# Editing a minibinder against a Vibrio DUF6795 domain-containing protein

Target sequence: MFNFFKPYKIMVSPSISGVVLKQGEPVANMEISLLAGLNDYYDRTTATDNNGYFHFDEIIHRQWFKPSSINTNLIGIEINANFNGNKVLLWSSHTGLDLHDYVLDNLNNLECDIDEMAFEYHFKNRVVPKGRSHTVFGVCRLKGYEEKVLREDL

Starting binder: DEALREARSQKLLRRLKRAVRNRAAAGRQPNPLREREINRLLDLLEREGLSDETAYEDVARVIFLAQIPIPLKDLFRIVKSADEAGFPIDFDAQ

Predicted complex (target, then binder):
């Protein structure tokens, strides 16, 4: 807890909640890993409970200096389920300093069947006019996307 | 030798720009072979060390516009290298 003296706080991950299924059935005691951060990452691990649910607390990155355009400002979030030594991608996103509604709205109630194929989800850019779509990759079912593309290769 | 490393970096950057252009021409359809090539070229460029002439801005544009699955650890390594080289990437501008 030595970082609480740093004055600038940036949320790099909201609290995350979800359920892991395999062929529609909850999976207990499955290791779930989270990588999230600003330009570097915090690494967190949890396990699903008896009903297949997992949870991560929010991650607040603290630093001495205010973020500025002089430095890169990239927030990334990556969630994997670790099944028998194999990673299954649940969620992969990256943004600037703003996490955007599509991240906040979807990470609080993920439903992820690890036997599903992965999808590439496209979300409308509501911040930059005519900006490029935001992309999320993973097996979980998401809401609010404009397009969902099957990614069997993932 | 610095001159040789710079020449190699410029060649890799040209290949990367071509690979991304070819990926963009395919539209939104997934193309795993092109995506793996882009990720491999990014990894090679990071290991060679981007010179000031290769412009980390071009790398950021490639990464952002390609919209491909890049492992987060790899992406953060590239970002760290760009910042250490004095060429921060502006992801908020896109």

The binder's fourth helix lies across the target's strands and loops around Leu35, Tyr41, Thr72 and Leu74, while earlier binder segments reach target Arg132 and Arg151. All structures and binding outcomes here are computed predictions, not assay results. Edited residues always belong to the binder.

## Mutant 1

Glu35 forms a salt bridge with target Arg151, Leu65 contacts target Arg132, and Leu72 rests against target Leu35 and Gly76 to Glu78. With aspartate in place of Glu35, alanine in place of Leu65 and valine in place of Leu72, is predicted binding less or more avid?

Result: About equally avid, so the parent sequence, the best design so far, stays. The bridge survives, Ala65 only grazes target Arg132, and Val72 loses target Leu35. New contacts with target Glu120 and His94 may compensate.

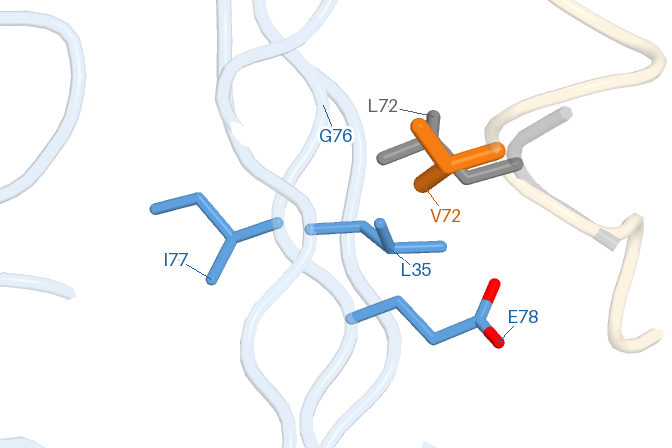
Valine (orange) in place of Leu72 (gray), with target Leu35 and Gly76 to Glu78 (blue). In every panel, a dashed line is a polar contact in that particular model; only those that persist from model to model count as bonds in the text.

## Mutant 2

Would glutamine in place of Glu35, the helix 2 partner of target Arg151, make a stronger or weaker candidate?

Result: Neither; it is predicted equivalent. Gln35 makes no lasting contact. Losing the bridge may be offset by relieving repulsion from target Asp153.

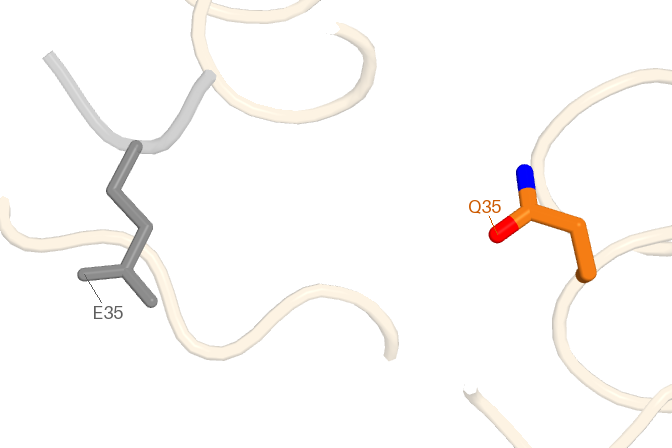
Glutamine in place of Glu35, with the old binder overlaid on the new pose.

## Mutant 3

Leu72, in helix 4, lies against target strands and hydrogen-bonds through its backbone to target Glu78. Does tyrosine in place of Leu72 weaken binding?

Result: Yes, predicted binding is far weaker. No reliable pose emerges; the ring is perhaps too bulky here.

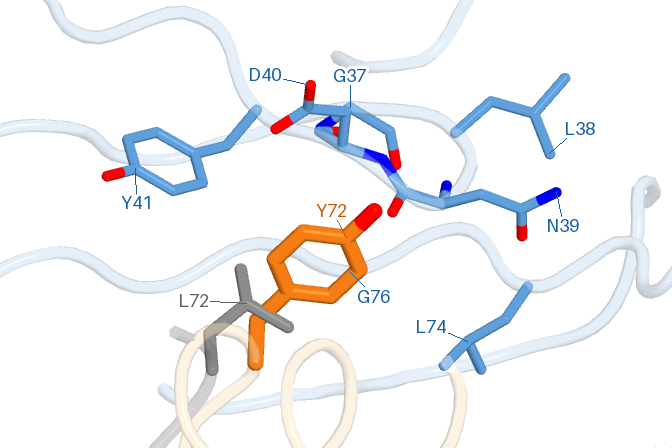
Tyrosine in place of Leu72, overlaid on the earlier pose, with target Tyr41, Leu74 and Gly76.

## Mutant 4

Phe76, in helix 4, covers target Asn39, Asp40, Tyr41 and Leu74. With glutamine in place of Phe76, does the mutant bind less or more avidly?

Result: Less avidly, by prediction, and its placement is uncertain. A flexible amide probably cannot replace the ring's broad nonpolar face.

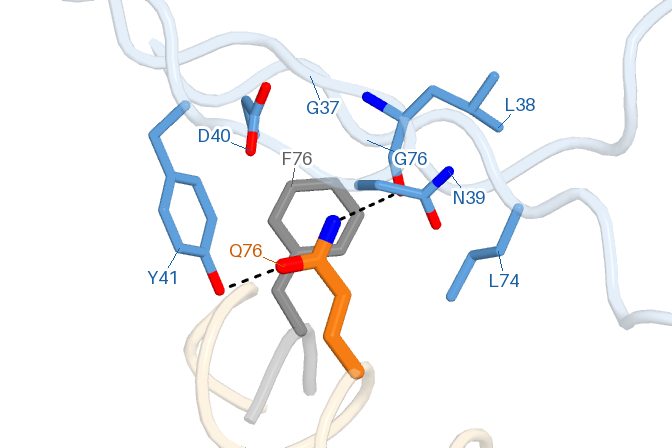
Glutamine in place of Phe76, with target Asn39, Tyr41 and Leu74.

## Mutant 5

Leu65 contacts target Arg132, Ile68 grazes target Phe137, and Phe91 meets target Thr72 and Leu74. Would isoleucine in place of Leu65, methionine in place of Ile68 and tyrosine in place of Phe91 make a stronger or weaker candidate?

Result: Neither, as modelled. Ile65 and Met68 behave much like their predecessors. Tyr91 exchanges target Thr72 for His94 to Gly96, hydrogen-bonding to the His94 backbone, with no evident net benefit.

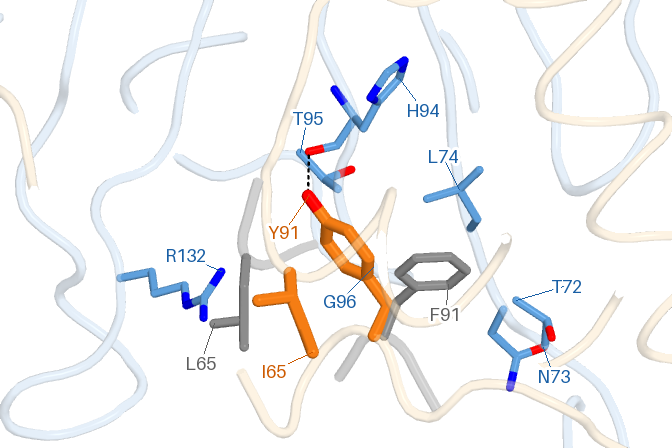
Tyrosine in place of Phe91 and isoleucine in place of Leu65, with target Leu74, His94 and Arg132.

## Mutant 6

Loop residue Arg28 forms a salt bridge with target Glu147. Does lysine in place of Arg28 weaken binding?

Result: Not weaker, just equivalent in prediction. Lys28 only brushes target Glu120 and Val149. The bridge seems dispensable, though new contacts from the binder's tail may compensate.

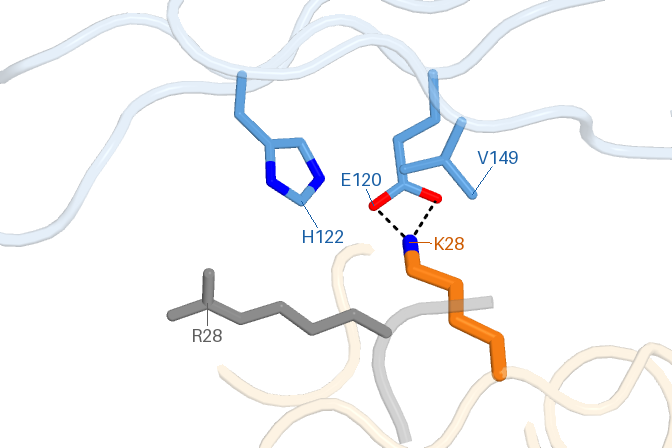
Lysine in place of Arg28, old binder overlaid, with target Glu120 and Val149.

## Mutant 7

The backbone of loop residue Ile89 hydrogen-bonds to target Thr72. Is binding less or more avid with tyrosine in place of Ile89?

Result: Computed binding is about equally avid. The bond persists, presumably because it needs no particular side chain.

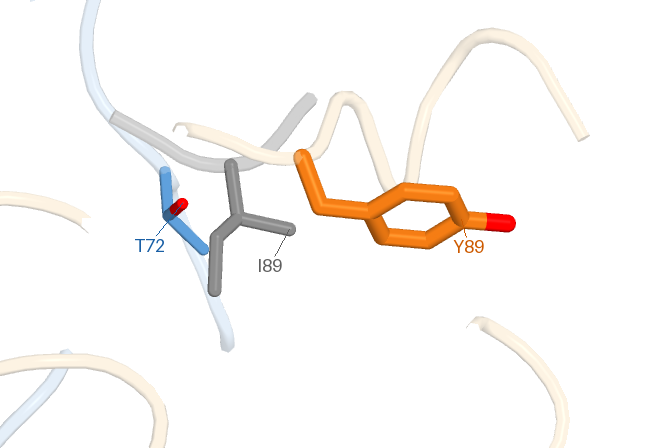
Tyrosine in place of Ile89, with target Thr72.

## Mutant 8

The parent sequence is still the starting design. Gln29 (loop) and Ala60 (helix 3) lack stable contacts, while Pro88 (loop) touches target Ile70 and Asn71. Would arginine in place of both Gln29 and Ala60, with valine in place of Pro88, make a stronger or weaker candidate?

Result: Stronger, the prediction suggests, and all three edits carry forward. Arg29 grazes target Asp153, Arg60 finds no partner, and Val88 keeps target Asn71. The binder shifts, bringing Asp83 against target Asn71 and Phe91 against target Thr95. No single edit can take the credit.

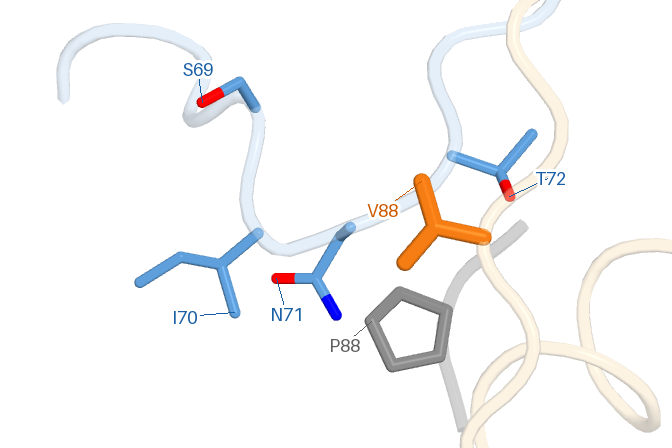
Valine in place of Pro88, with target Ile70 and Asn71.

## Mutant 9

Arg34, in helix 2, now pairs with target Glu120, while Arg29 skims target Asp153 and Ala93 the target loop around Val127. Do phenylalanine in place of Arg29 and methionine in place of both Arg34 and Ala93 weaken binding?

Result: Yes, a weaker binder is predicted. None of the new residues holds a contact, the pose moves, and Asp92 loses hydrogen bonds to target Gly96 and His100. Removing positive charge near target carboxylates may contribute.

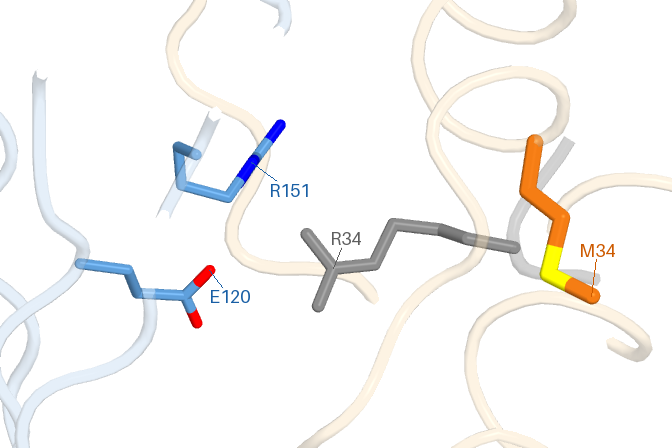
Methionine in place of Arg34, with target Glu120 and Arg151.

## Mutant 10

Loop residue Gly27 scarcely reaches target Leu154. With histidine in place of Gly27, does the mutant bind less or more avidly?

Result: More avidly, as computed, and the edit joins the parent sequence. His27 leans on target Arg151, probably supplying surface that glycine lacks. Ile68 also gains target Thr135, and Leu72 target Ile77.

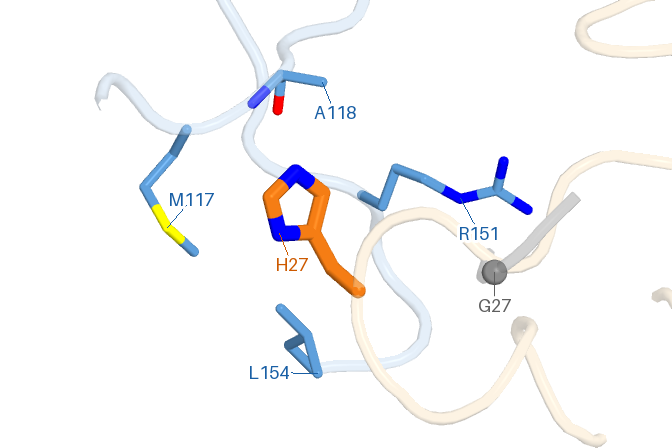
Histidine in place of Gly27, old binder overlaid, with target Arg151 and Leu154.

## Mutant 11

Arg29 now lacks a stable partner, Pro71 grazes target Glu78, and Asp83 hydrogen-bonds to target Thr72. Would glutamine in place of both Arg29 and Asp83, with serine in place of Pro71, make a stronger or weaker candidate?

Result: Far weaker, by prediction. All three new residues touch the target only lightly. Losing the bonds to target Thr72 plausibly contributes, though this mutant cannot separate the edits.

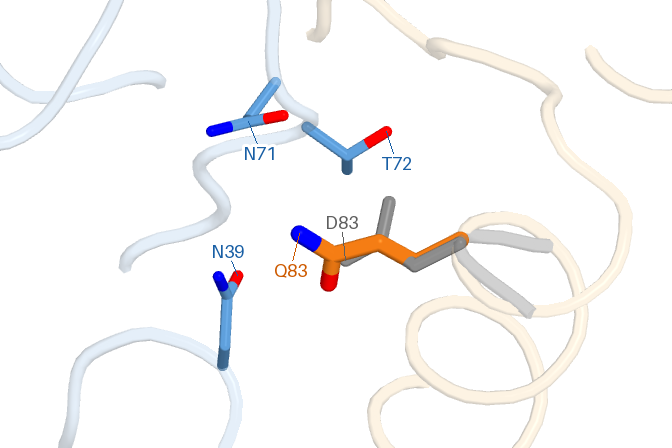
Glutamine in place of Asp83, with target Asn39, Asn71 and Thr72.

## Mutant 12

Leu72, Lys73 and Phe76 together cover target Leu35, Tyr41 and Leu74. Do tyrosine in place of Leu72, methionine in place of Lys73 and serine in place of Phe76 weaken binding?

Result: Yes, predicted binding is far weaker, with no dependable pose. Tyr72 alone does comparable harm in mutant 3, and losing the Phe76 ring may add to it. The effect of Met73 is unknown.

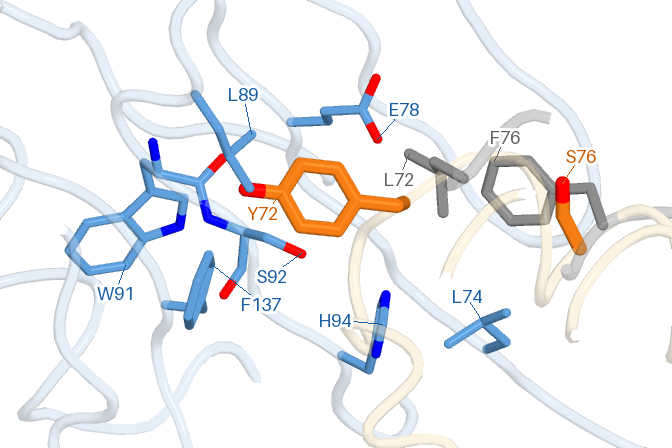
Tyrosine in place of Leu72 and serine in place of Phe76, overlaid on the earlier pose, with target Leu74, Glu78 and His94.

## Mutant 13

Arg29 has no consistent target contact. Is binding less or more avid with lysine in place of Arg29?

Result: Less avid in the model, despite the conserved charge. Lys29 brushes target Glu152 and Asp153, and Arg34 loses its bridge to target Glu120. The cause may be indirect; position 29's own contacts do not explain it.

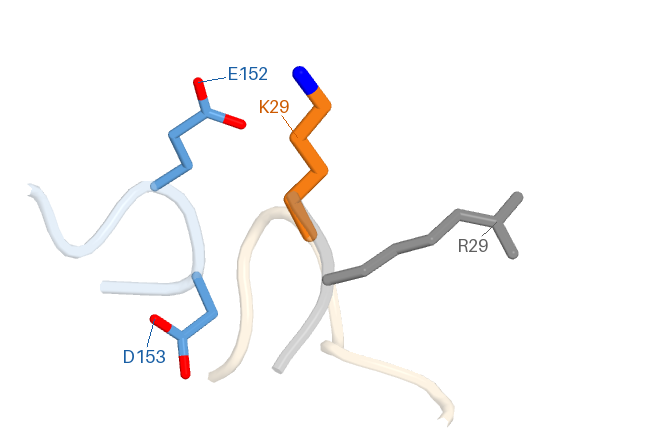
Lysine in place of Arg29, with target Glu152 and Asp153.

## Mutant 14

Asp83, in helix 4, hydrogen-bonds to both backbone and side chain of target Thr72. Would glutamine in place of Asp83, by itself, make a stronger or weaker candidate?

Result: Weaker, the prediction suggests. Gln83 loses both bonds and merely skims target Asn39 and Thr72. A short carboxylate probably fits this loop better than a longer amide, which could explain part of mutant 11's decline.

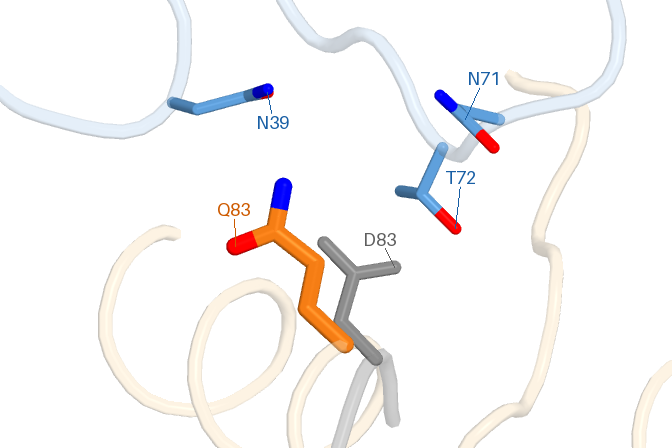
Glutamine in place of Asp83, with target Asn39, Asn71 and Thr72.

## Mutant 15

In the binder's tail, Asp92 hydrogen-bonds with target Gly96, His100 and Asn125 and touches target Val127. Does tryptophan in place of Asp92 weaken binding?

Result: Yes, a far weaker binder is expected, and its pose is unresolved. Either bulk or lost polar contacts could be responsible.

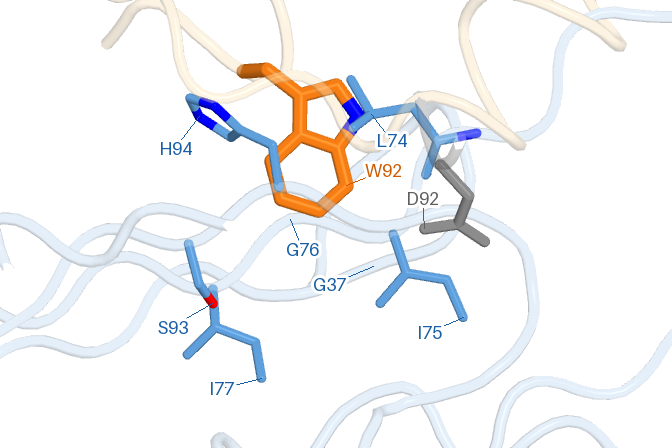
Tryptophan in place of Asp92, overlaid on the earlier pose, with target Leu74, Ser93 and His94.

## Mutant 16

With isoleucine in place of Asp92, in that same polar network, is binding less or more avid?

Result: Far less avid, as computed, again without a reliable pose. Isoleucine is much smaller than tryptophan, so losing the carboxylate is the likelier shared cause.

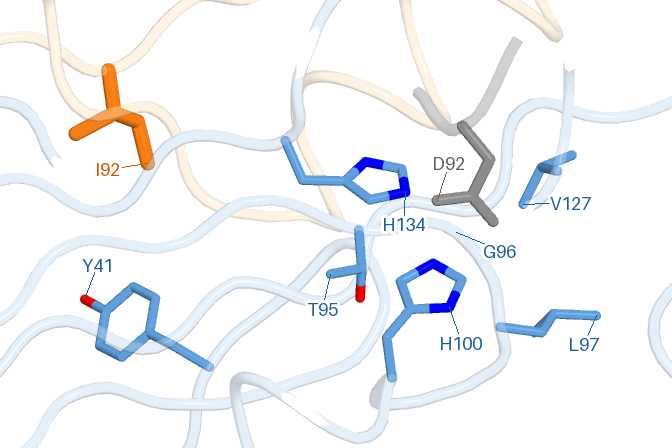
Isoleucine in place of Asp92, overlaid on the earlier pose, with target Gly96, His100 and Val127.

## Mutant 17

Loop residue Ile68 lies against target Thr135 and Phe137. Would proline in place of Ile68 make a stronger or weaker candidate?

Result: Stronger, by prediction, and the edit is kept. Pro68 retains target Phe137, Gln67 moves there from target His94, and Pro69 gains target Leu89. Proline may stiffen the loop in a shape suited to this nonpolar patch.

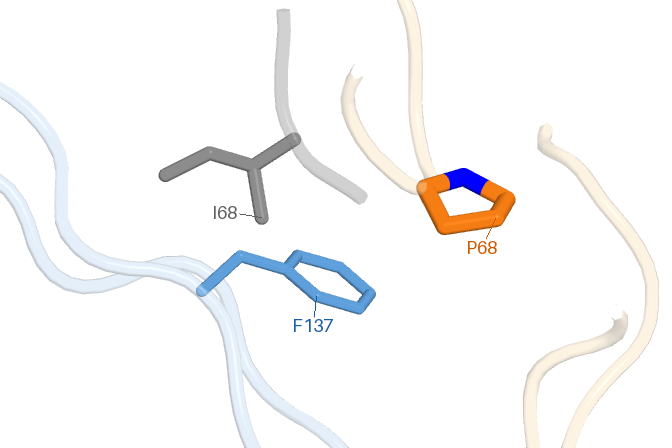
Proline in place of Ile68, old binder overlaid, with target Phe137.

## Mutant 18

Val79, in helix 4, contacts target Thr72 and Leu74. Does isoleucine in place of Val79 weaken binding?

Result: Not weaker, just equivalent as modelled, so the parent sequence stays. Ile79 adds target Asn39 while Phe76 loses target Gly37, possibly an even exchange.

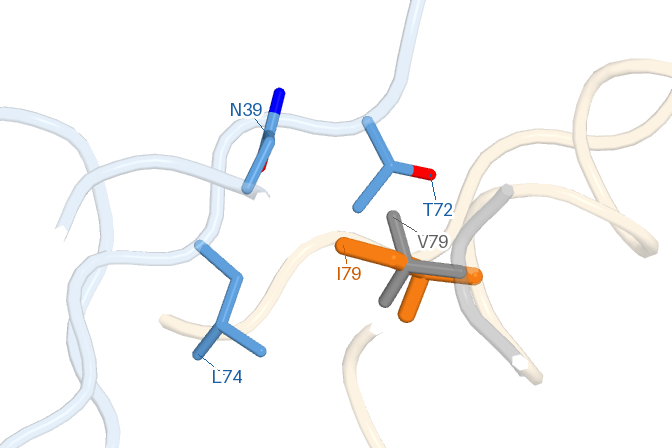
Isoleucine in place of Val79, with target Asn39, Thr72 and Leu74.

## What the target wants

Mutant 17 is the best design, predicted to bind far better than the start. It carries His27, Arg29, Arg60, Pro68 and Val88.

Final binder: DEALREARSQKLLRRLKRAVRNRAAAHRRPNPLREREINRLLDLLEREGLSDETAYEDVRRVIFLAQPPIPLKDLFRIVKSADEAGFVIDFDAQ

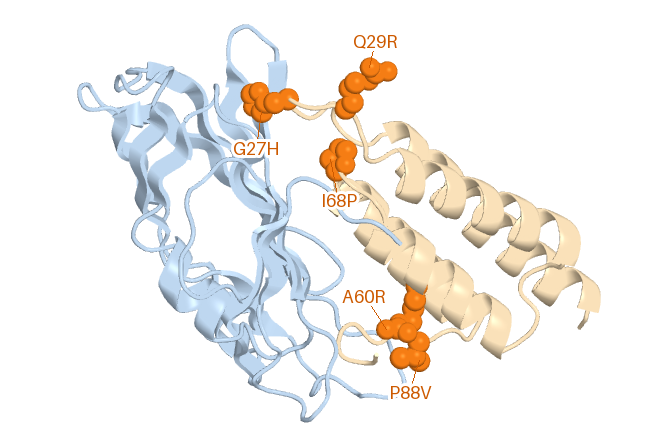
The final complex, target pale blue and binder pale orange, with side chains that differ from the start as orange spheres.

The predictions favor a nonpolar face on helix 4: a modest aliphatic side chain at 72 against the target strands, and phenylalanine at 76 over target Tyr41 and Leu74. Valine or isoleucine serves at 79. Around this core they favor aspartate at 83 for target Thr72, and aspartate at 92, although its contacts are not among those seen in the final model.

In the loops, they favor proline at 68 beside target Phe137, arginine over lysine at 29, and histidine at 27, which in the final model meets target Val88 and the backbone of target Ile114. Binder Arg60 and Val88 are supported only as part of a group.

The edits to avoid are tyrosine at 72, glutamine at 76 or 83, and hydrophobic side chains at 92. The starting salt bridges from positions 28 and 35 can each go at little predicted cost.